# A nanobody against Bacteroidota phosphoribosylpyrophosphate synthetase

The surface this nanobody covers on phosphoribosylpyrophosphate synthetase from Bacteroidota takes in the start of a helix, several strands and neighbouring loops, mixing hydrophobic side chains with acidic ones. All structures and effects on binding described here are computational predictions, not measurements.

The target sequence, possibly one domain of the protein: MEYPETTLSETLNLLRKEGYLYDFNLRENLLHCSHNGEAFGPEDLVIDRVFRFEGDSNPDDAAVLYAISSPKVGLKGVLVDGFGISSNEDQHTWLAQVQKA

The starting binder: QVQLVETGGGSVQAGDSLTLSCAASERTLSGFIMGWYRQVPGKEREPVAALIPATGVTNYADSVEGRFTISRDNAKNTMYLRMSSLKPEDTAVYYCAALMLGDSGKLKRYWGQGTQVTVSS

Computed backbone of the complex, before any changes:
Amino acid sequence: MEYPETTLSETLNLLRKEGYLYDFNLRENLLHCSHNGEAFGPEDLVIDRVFRFEGDSNPDDAAVLYAISSPKVGLKGVLVDGFGISSNEDQHTWLAQVQKA
Amino acid sequence: QVQLVETGGGSVQAGDSLTLSCAASERTLSGFIMGWYRQVPGKEREPVAALIPATGVTNYADSVEGRFTISRDNAKNTMYLRMSSLKPEDTAVYYCAALMLGDSGKLKRYWGQGTQVTVSS
């Protein structure tokens, strides 16, 4: 598992090759798929991998990429977090409900 | 050092539209997460809209969803915020921001200087 110099784009390209083809957005306590409009509760999902990108001098400048799958539907995709549209604590609490692989 | 420059602010009437632009001064405007914040005097700066360049996913604050659209034109190295159906409560200083890799290989957040938007009833 190697992450230290990998950019977001390089990490995303690797995940695309592994079948994480969809793009997710966490909004209103549901994980929304941008490609087909489907929305998922946390009980329907698995967090397969987590990639952290640290902030240089401010820990609030960090970003996180989640590789997420829905076994029942057969969807795999990514969620990127780091801008604060939702509170970090609300997103963290929601994601803690999701089963980790 | 990356400099972000906002343009397009001004005074308008409620119901009008206005488009803000954000251009980078030194390198391609390409970040992990890019977007717009706003600040009303006496309040904390709040996020308005975000765009994730690698996925194209956009997010909006509840107060602007359906009225504002964030977009990017890579050829012009510019990010936009199209604001329609403006309301007096949209009055604020608008800042563009980008979370980008710095020289250390870690993320840095860059801010513009802000542009005033005033919406009269």

Residues are numbered sequentially along each chain, not by an antibody scheme. Each mutant is built on the incumbent, the best design so far, and compared with it.

Mutant 1. F32->E changes a CDR1 phenylalanine that rests against target L8 and F53. Predicted binding gets better, and the edit is kept. The glutamate gives up F53 but still touches L8, and it hydrogen-bonds to both the side chain and backbone of target S9. These residues begin a helix, where exposed backbone NH groups often welcome a carboxylate, which probably explains the gain.

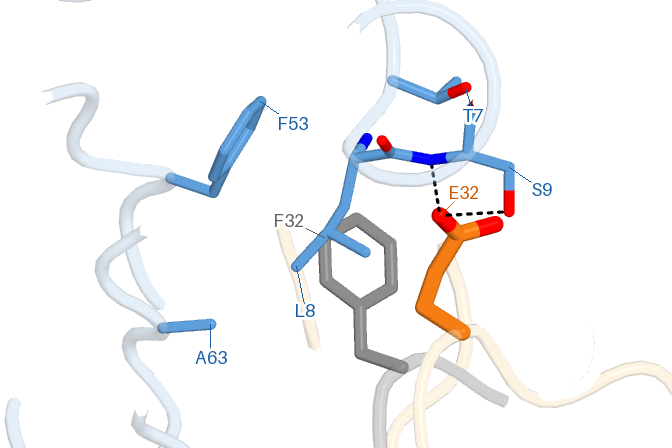
F32->E beside target L8, S9 and F53, with the old side chain gray, the new one orange and target residues blue. Each close-up shows one of several predicted models, with close polar atoms joined by dashes; a bond that most other predictions lack is treated as absent in the text.

Mutant 2. V57->N replaces a CDR2 valine lying against target D23. Modelled binding is enhanced, and this becomes the incumbent. The asparagine keeps that contact and adds a hydrogen bond to target N25. The backbone of binder T58 also bonds to N25, and binder E65 forms a salt bridge with target R27. An amide seems to suit this polar strand better than a hydrocarbon does.

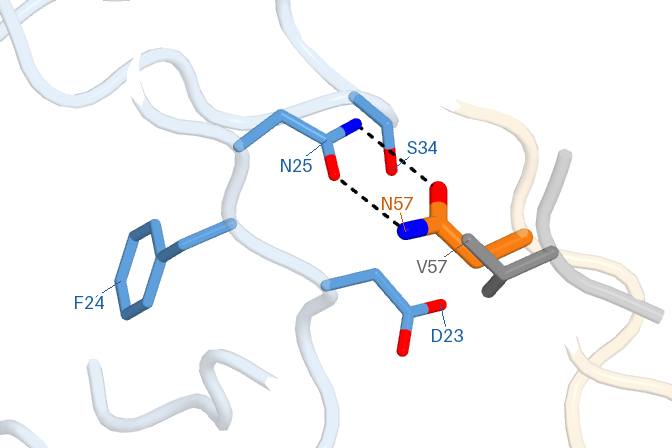
V57->N with target D23, F24, N25 and S34.

Mutant 3. L107->P alters a CDR3 leucine whose side chain meets target F53, A62 and A63 while its backbone pairs with that of E54 and D56. The variant is expected to fall far short of the incumbent. Proline touches F53 and E54, but the alanine contacts and backbone bonds vanish. With no amide hydrogen and a constrained ring, it probably cannot sustain the pairing.

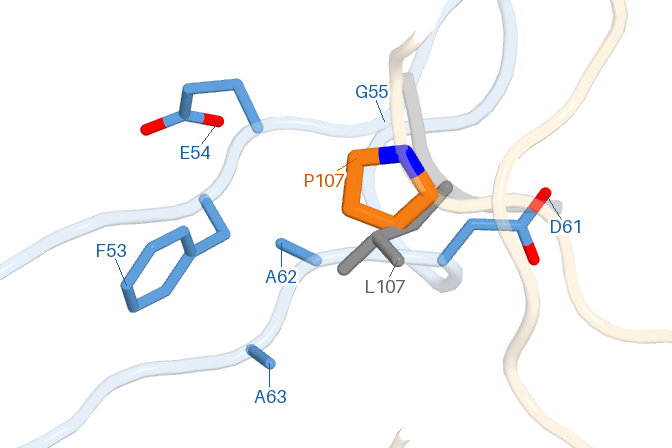
L107->P with target F53, E54, A62 and A63.

Mutant 4. I52->T changes a CDR2 isoleucine in contact with target V80. It produces tighter predicted binding and joins F32->E and V57->N in the incumbent. The threonine only grazes target L12 and V80. Elsewhere, binder L99 gains contact with target G82 and F83, while binder I33 loses G82. The smaller side chain may let its neighbours settle, though its own contacts do not explain the improvement.

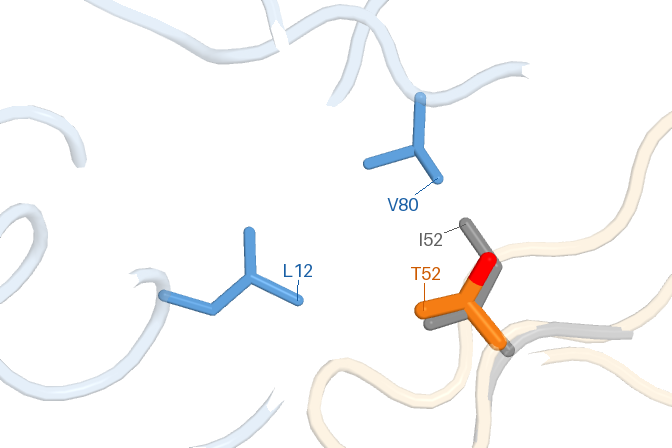
I52->T near target L12 and V80.

Mutant 5. S104->K replaces a CDR3 serine that hydrogen-bonds to target D56. Put simply, the binder is predicted to stick about as well as before, and the incumbent stays. The lysine finds no lasting partner, despite the nearby acid. The serine's bond therefore looks dispensable, and placing opposite charges near each other does not guarantee a salt bridge.

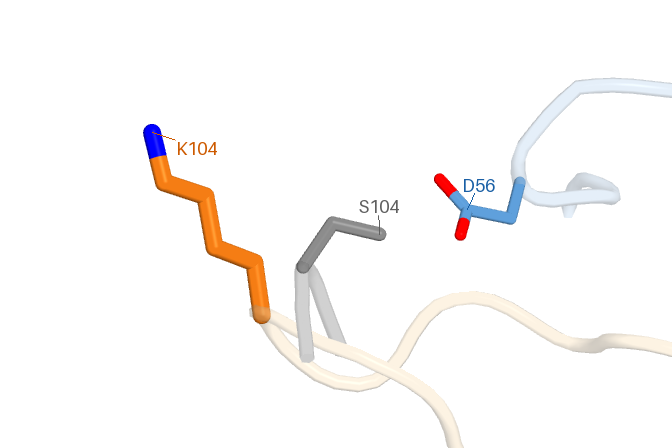
S104->K near target D56.

Mutant 6. R109->N edits a CDR3 arginine that lies against target D61, engages it through a salt bridge and a backbone hydrogen bond, and also bonds to the backbone of target D60 and G82. Once it is introduced, the binder becomes much weaker in the model. Asparagine merely brushes target D61 and F83. It likely lacks both the reach and the charge to tie these two loops together.

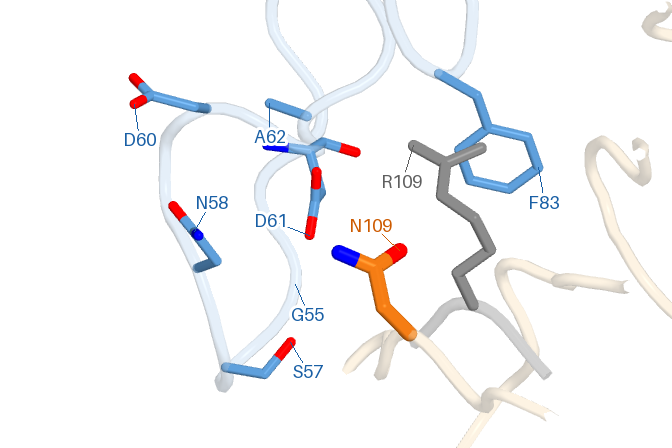
R109->N with target D60, D61 and F83.

Mutant 7. L99->A shortens a CDR3 leucine nestled against target D61, G82 and F83. Predicted binding gets much worse. Alanine keeps only a faint touch on F83, which also loses contact with binder P47, although binder R109 now meets it. The leucine probably fills a space that a methyl group leaves empty.

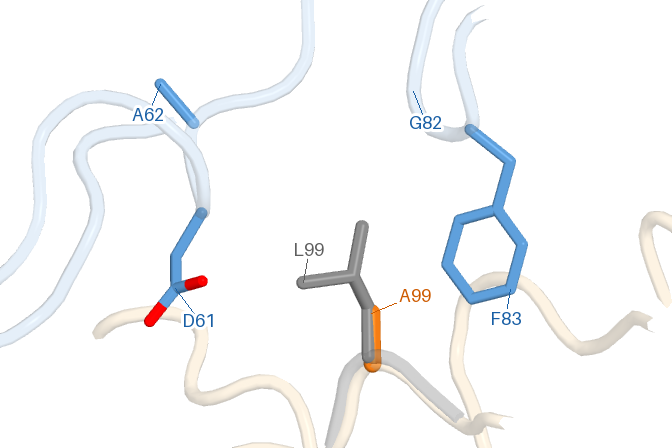
L99->A with target D61, G82 and F83.

Mutant 8. N59->R changes a CDR2 asparagine sitting against target N25 and I85. Computed binding is sharply diminished. Arginine touches the same residues, so the local contacts offer little explanation. Binder E32 and I33 lose interactions with target L8, and binder P47 loses target F83, suggesting that the larger residue disturbs how the whole binder sits.

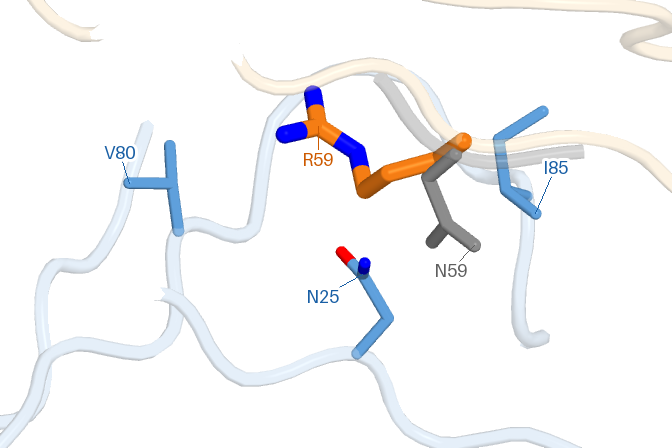
N59->R with target N25, V80 and I85.

Mutant 9. A97->R enlarges a CDR3 alanine that touches target F83. This variant is expected to trail the incumbent by a wide margin. The arginine hydrogen-bonds to the backbone of target G82, but neither it nor binder L99 holds on to F83, and binder R109 loses its bond to target D60. A long, charged side chain probably crowds the space around the aromatic ring.

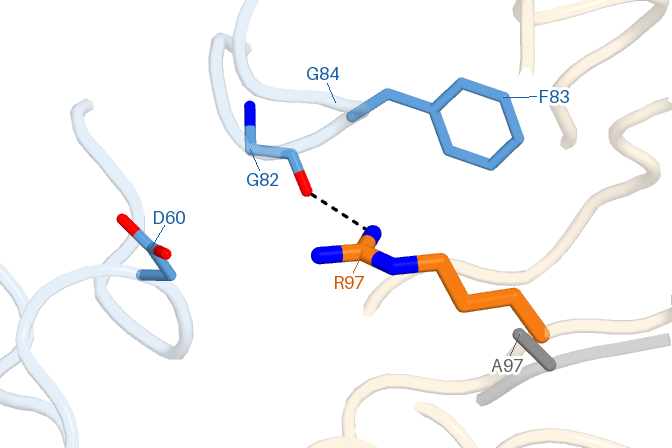
A97->R with target D60, G82 and F83.

Mutant 10. I33->R replaces a CDR1 isoleucine that contacts target L8, V80 and F83. It produces far looser predicted binding. Arginine retains V80 and F83 and bonds to the backbone of G82, but loses L8. The backbone bond from binder T58 to target N25 also goes. Burying a charge among hydrophobic residues likely costs more than the new bond returns.

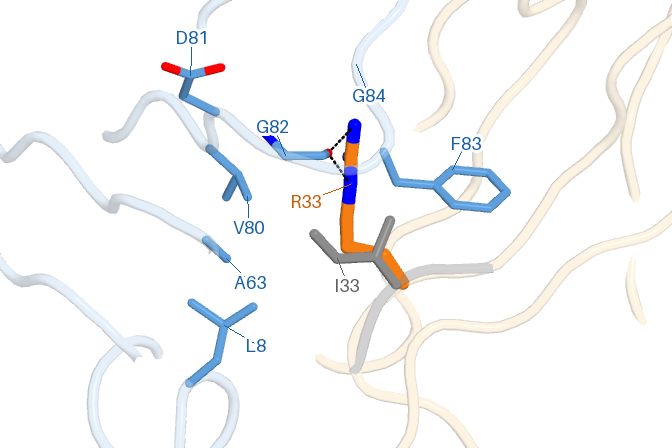
I33->R with target L8, V80, G82 and F83.

Mutant 11. L99->Q returns to the leucine that sits against target D61, G82 and F83. The model has this binder sticking much less tightly. Glutamine hydrogen-bonds to the backbone of D61 and G82, but the leucine's packing is gone. Taken with the alanine mutant, this suggests that the position needs both bulk and hydrophobic character.

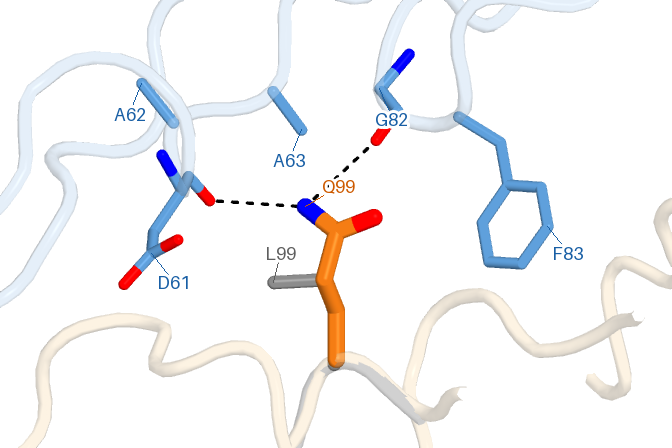
L99->Q with target D61, G82 and F83.

Mutant 12. E32->N swaps out the glutamate that by now hydrogen-bonds to the backbone of target L8 and S9 and to the S9 side chain. With this edit, the binder is predicted to become far weaker. Asparagine makes no stable contact with the target. Polarity alone is apparently not enough: phenylalanine could at least reach hydrophobic partners, whereas glutamate has the length and charge to cap the helix.

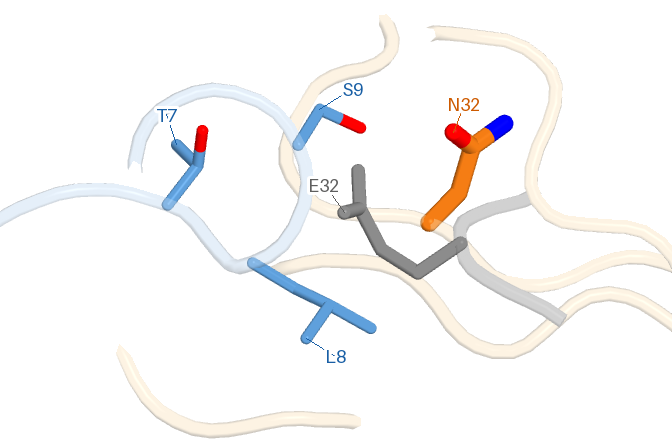
E32->N near target T7, L8 and S9.

Mutant 13. L107->A trims the leucine that meets target F53, A62 and A63 and pairs its backbone with E54 and D56. Modelled binding gets much worse. The backbone bonds survive this time, yet all three side-chain contacts disappear. This separates what the proline changed together, and it implies that the hydrophobic side chain matters in its own right.

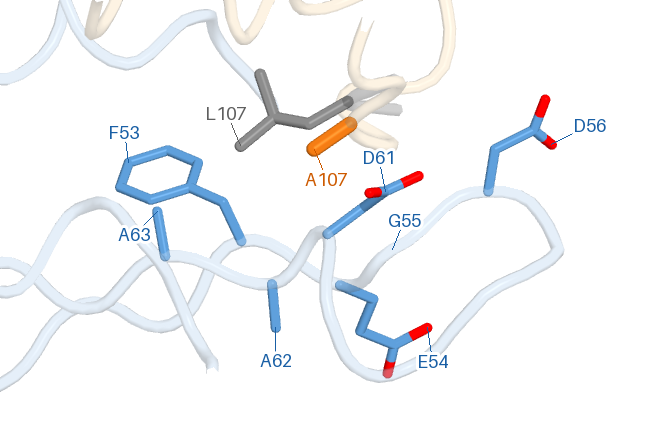
L107->A with target F53, E54, D56, A62 and A63.

Mutant 14. G35->Y puts a ring on a CDR1 glycine that only just reaches target F83. Predicted binding is greatly reduced. The tyrosine does lie against F83, but binder Y37 loses both its contact with that residue and its hydrogen bond to the F83 backbone. Glycine's contribution is probably the room it leaves, so filling that room displaces a better partner.

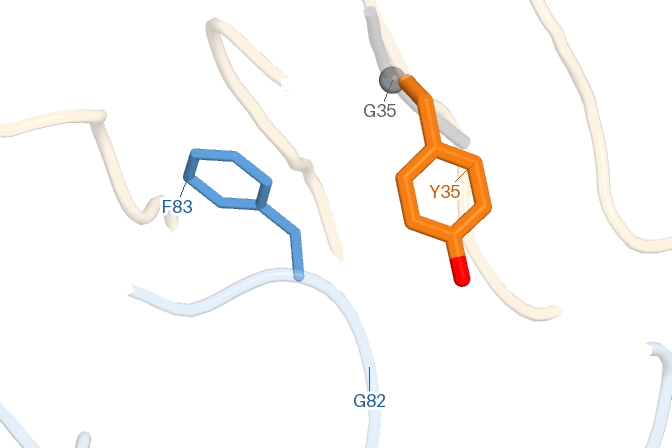
G35->Y with target G82 and F83.

Mutant 15. T58->P changes a CDR2 threonine whose backbone hydrogen-bonds to target N25. The variant is expected to bind far less well than the incumbent. Proline makes no lasting contact, and the binder shifts on the target. Binder T52 now bonds to target D23 and binder Y37 to target G84, but binder E32 loses bonds at the helix. Proline's backbone restrictions plausibly break the N25 bond and unsettle the pose.

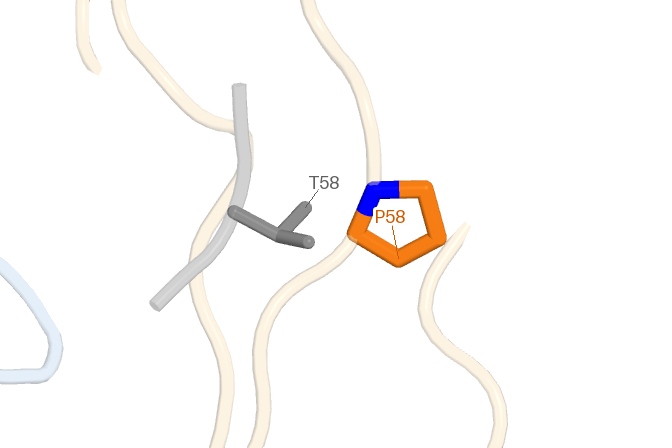
T58->P, with no target residue close enough to be drawn.

Mutant 16. R109->Y revisits the arginine that links target D60, D61 and G82. It gives much looser computed binding. Tyrosine lies against target N58, A62 and F83 instead, without the salt bridge or hydrogen bonds, and binder Y37 loses its bond to target F83. Since a small amide and a large ring both fall short, arginine's charged, hydrogen-bonding tip seems to be what counts.

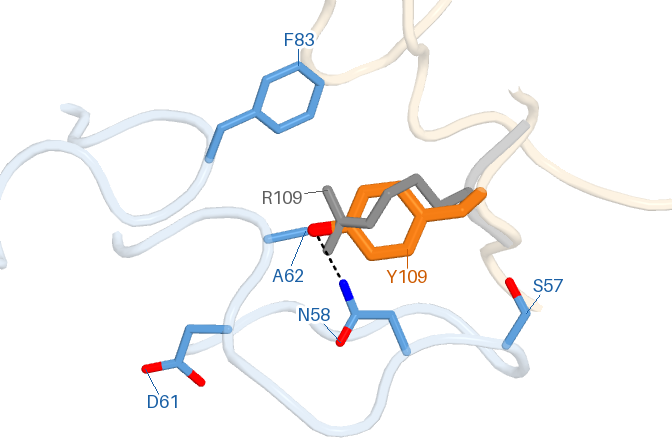
R109->Y with target N58, D61, A62 and F83, the old binder laid onto the new pose.

Mutant 17. N57->L replaces the asparagine that, in the incumbent, touches target D23 and hydrogen-bonds to N25 and S34. The binder is predicted to hold the target far less tightly. Leucine keeps only the D23 contact, and binder N59 loses target N25. Like the original valine, it has no side-chain group for hydrogen bonding, which supports a preference for a polar residue here.

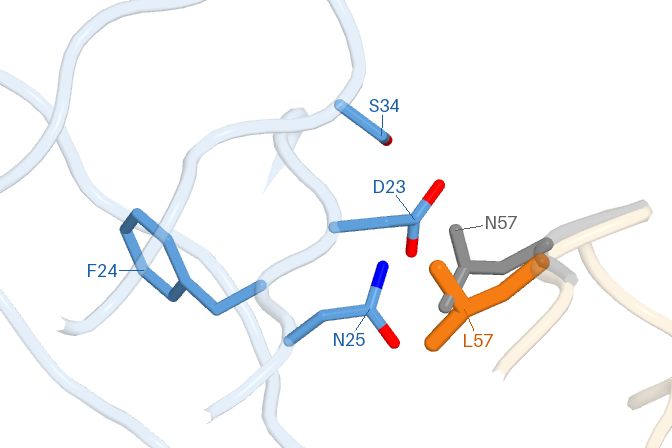
N57->L with target D23, N25 and S34.

Mutant 18. T52->N changes the threonine that lightly touches target L12 and V80. Once it is made, the modelled binder is much weaker. Asparagine grazes the same pair, while binder L99 loses target F83 and binder T55 gains target D23. The direct contacts leave the drop unexplained. Threonine may succeed by being branched like isoleucine but smaller, a shape that asparagine does not share.

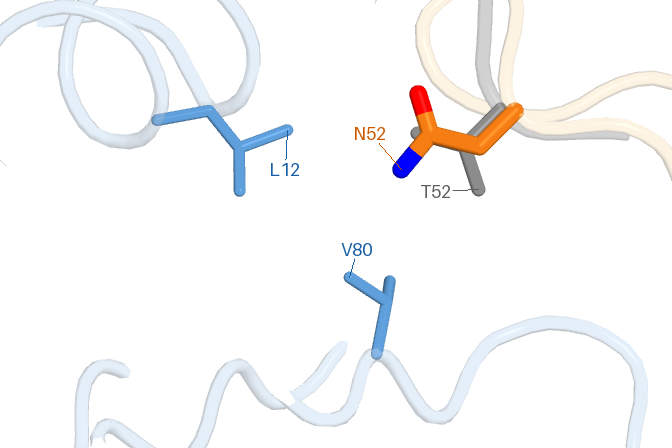
T52->N near target L12 and V80.

The best design overall is mutant 4, which carries F32->E/I52->T/V57->N. It is predicted to bind far better than the starting nanobody, and its interface is modelled with confidence.

Its sequence: QVQLVETGGGSVQAGDSLTLSCAASERTLSGEIMGWYRQVPGKEREPVAALTPATGNTNYADSVEGRFTISRDNAKNTMYLRMSSLKPEDTAVYYCAALMLGDSGKLKRYWGQGTQVTVSS

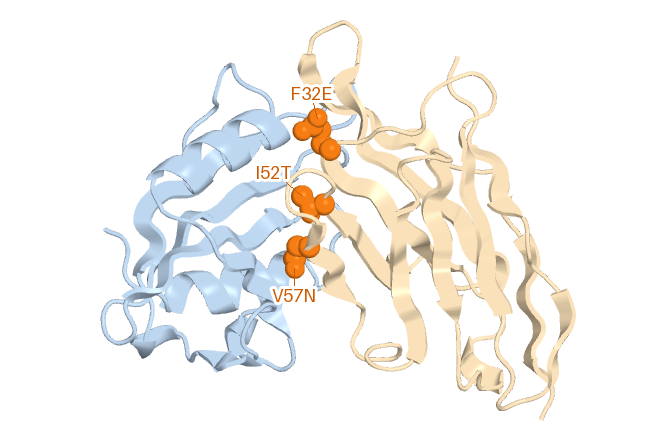
The final complex, with the target pale blue, the binder pale orange and the side chains that differ from the start as orange spheres.

The predictions favor a binder that encloses target F83 and its loop with largely nonpolar side chains, here I33, Y37, P47, A50, A97 and L99. Within that cradle they favor glycine at 35 and alanine at 97 to leave room, and hydrophobic bulk at 33 and 99. A second hydrophobic anchor, binder L107, covers target F53, A62 and A63 while pairing its backbone with the adjoining loop.

Around these anchors, the predictions favor well-matched polar groups: glutamate at binder position 32 for the helix start at target L8 and S9, asparagine at 57 for target N25 and S34, and arginine at 109 for target D61 and the nearby backbone. Threonine is preferred at binder position 52 and asparagine at 59, for less clear reasons, while 104 tolerates lysine. The changes to avoid are proline at 58 or 107, where the binder's backbone makes hydrogen bonds, shortened leucine anchors, and bulky or charged additions around target F83, even when they bring a new hydrogen bond.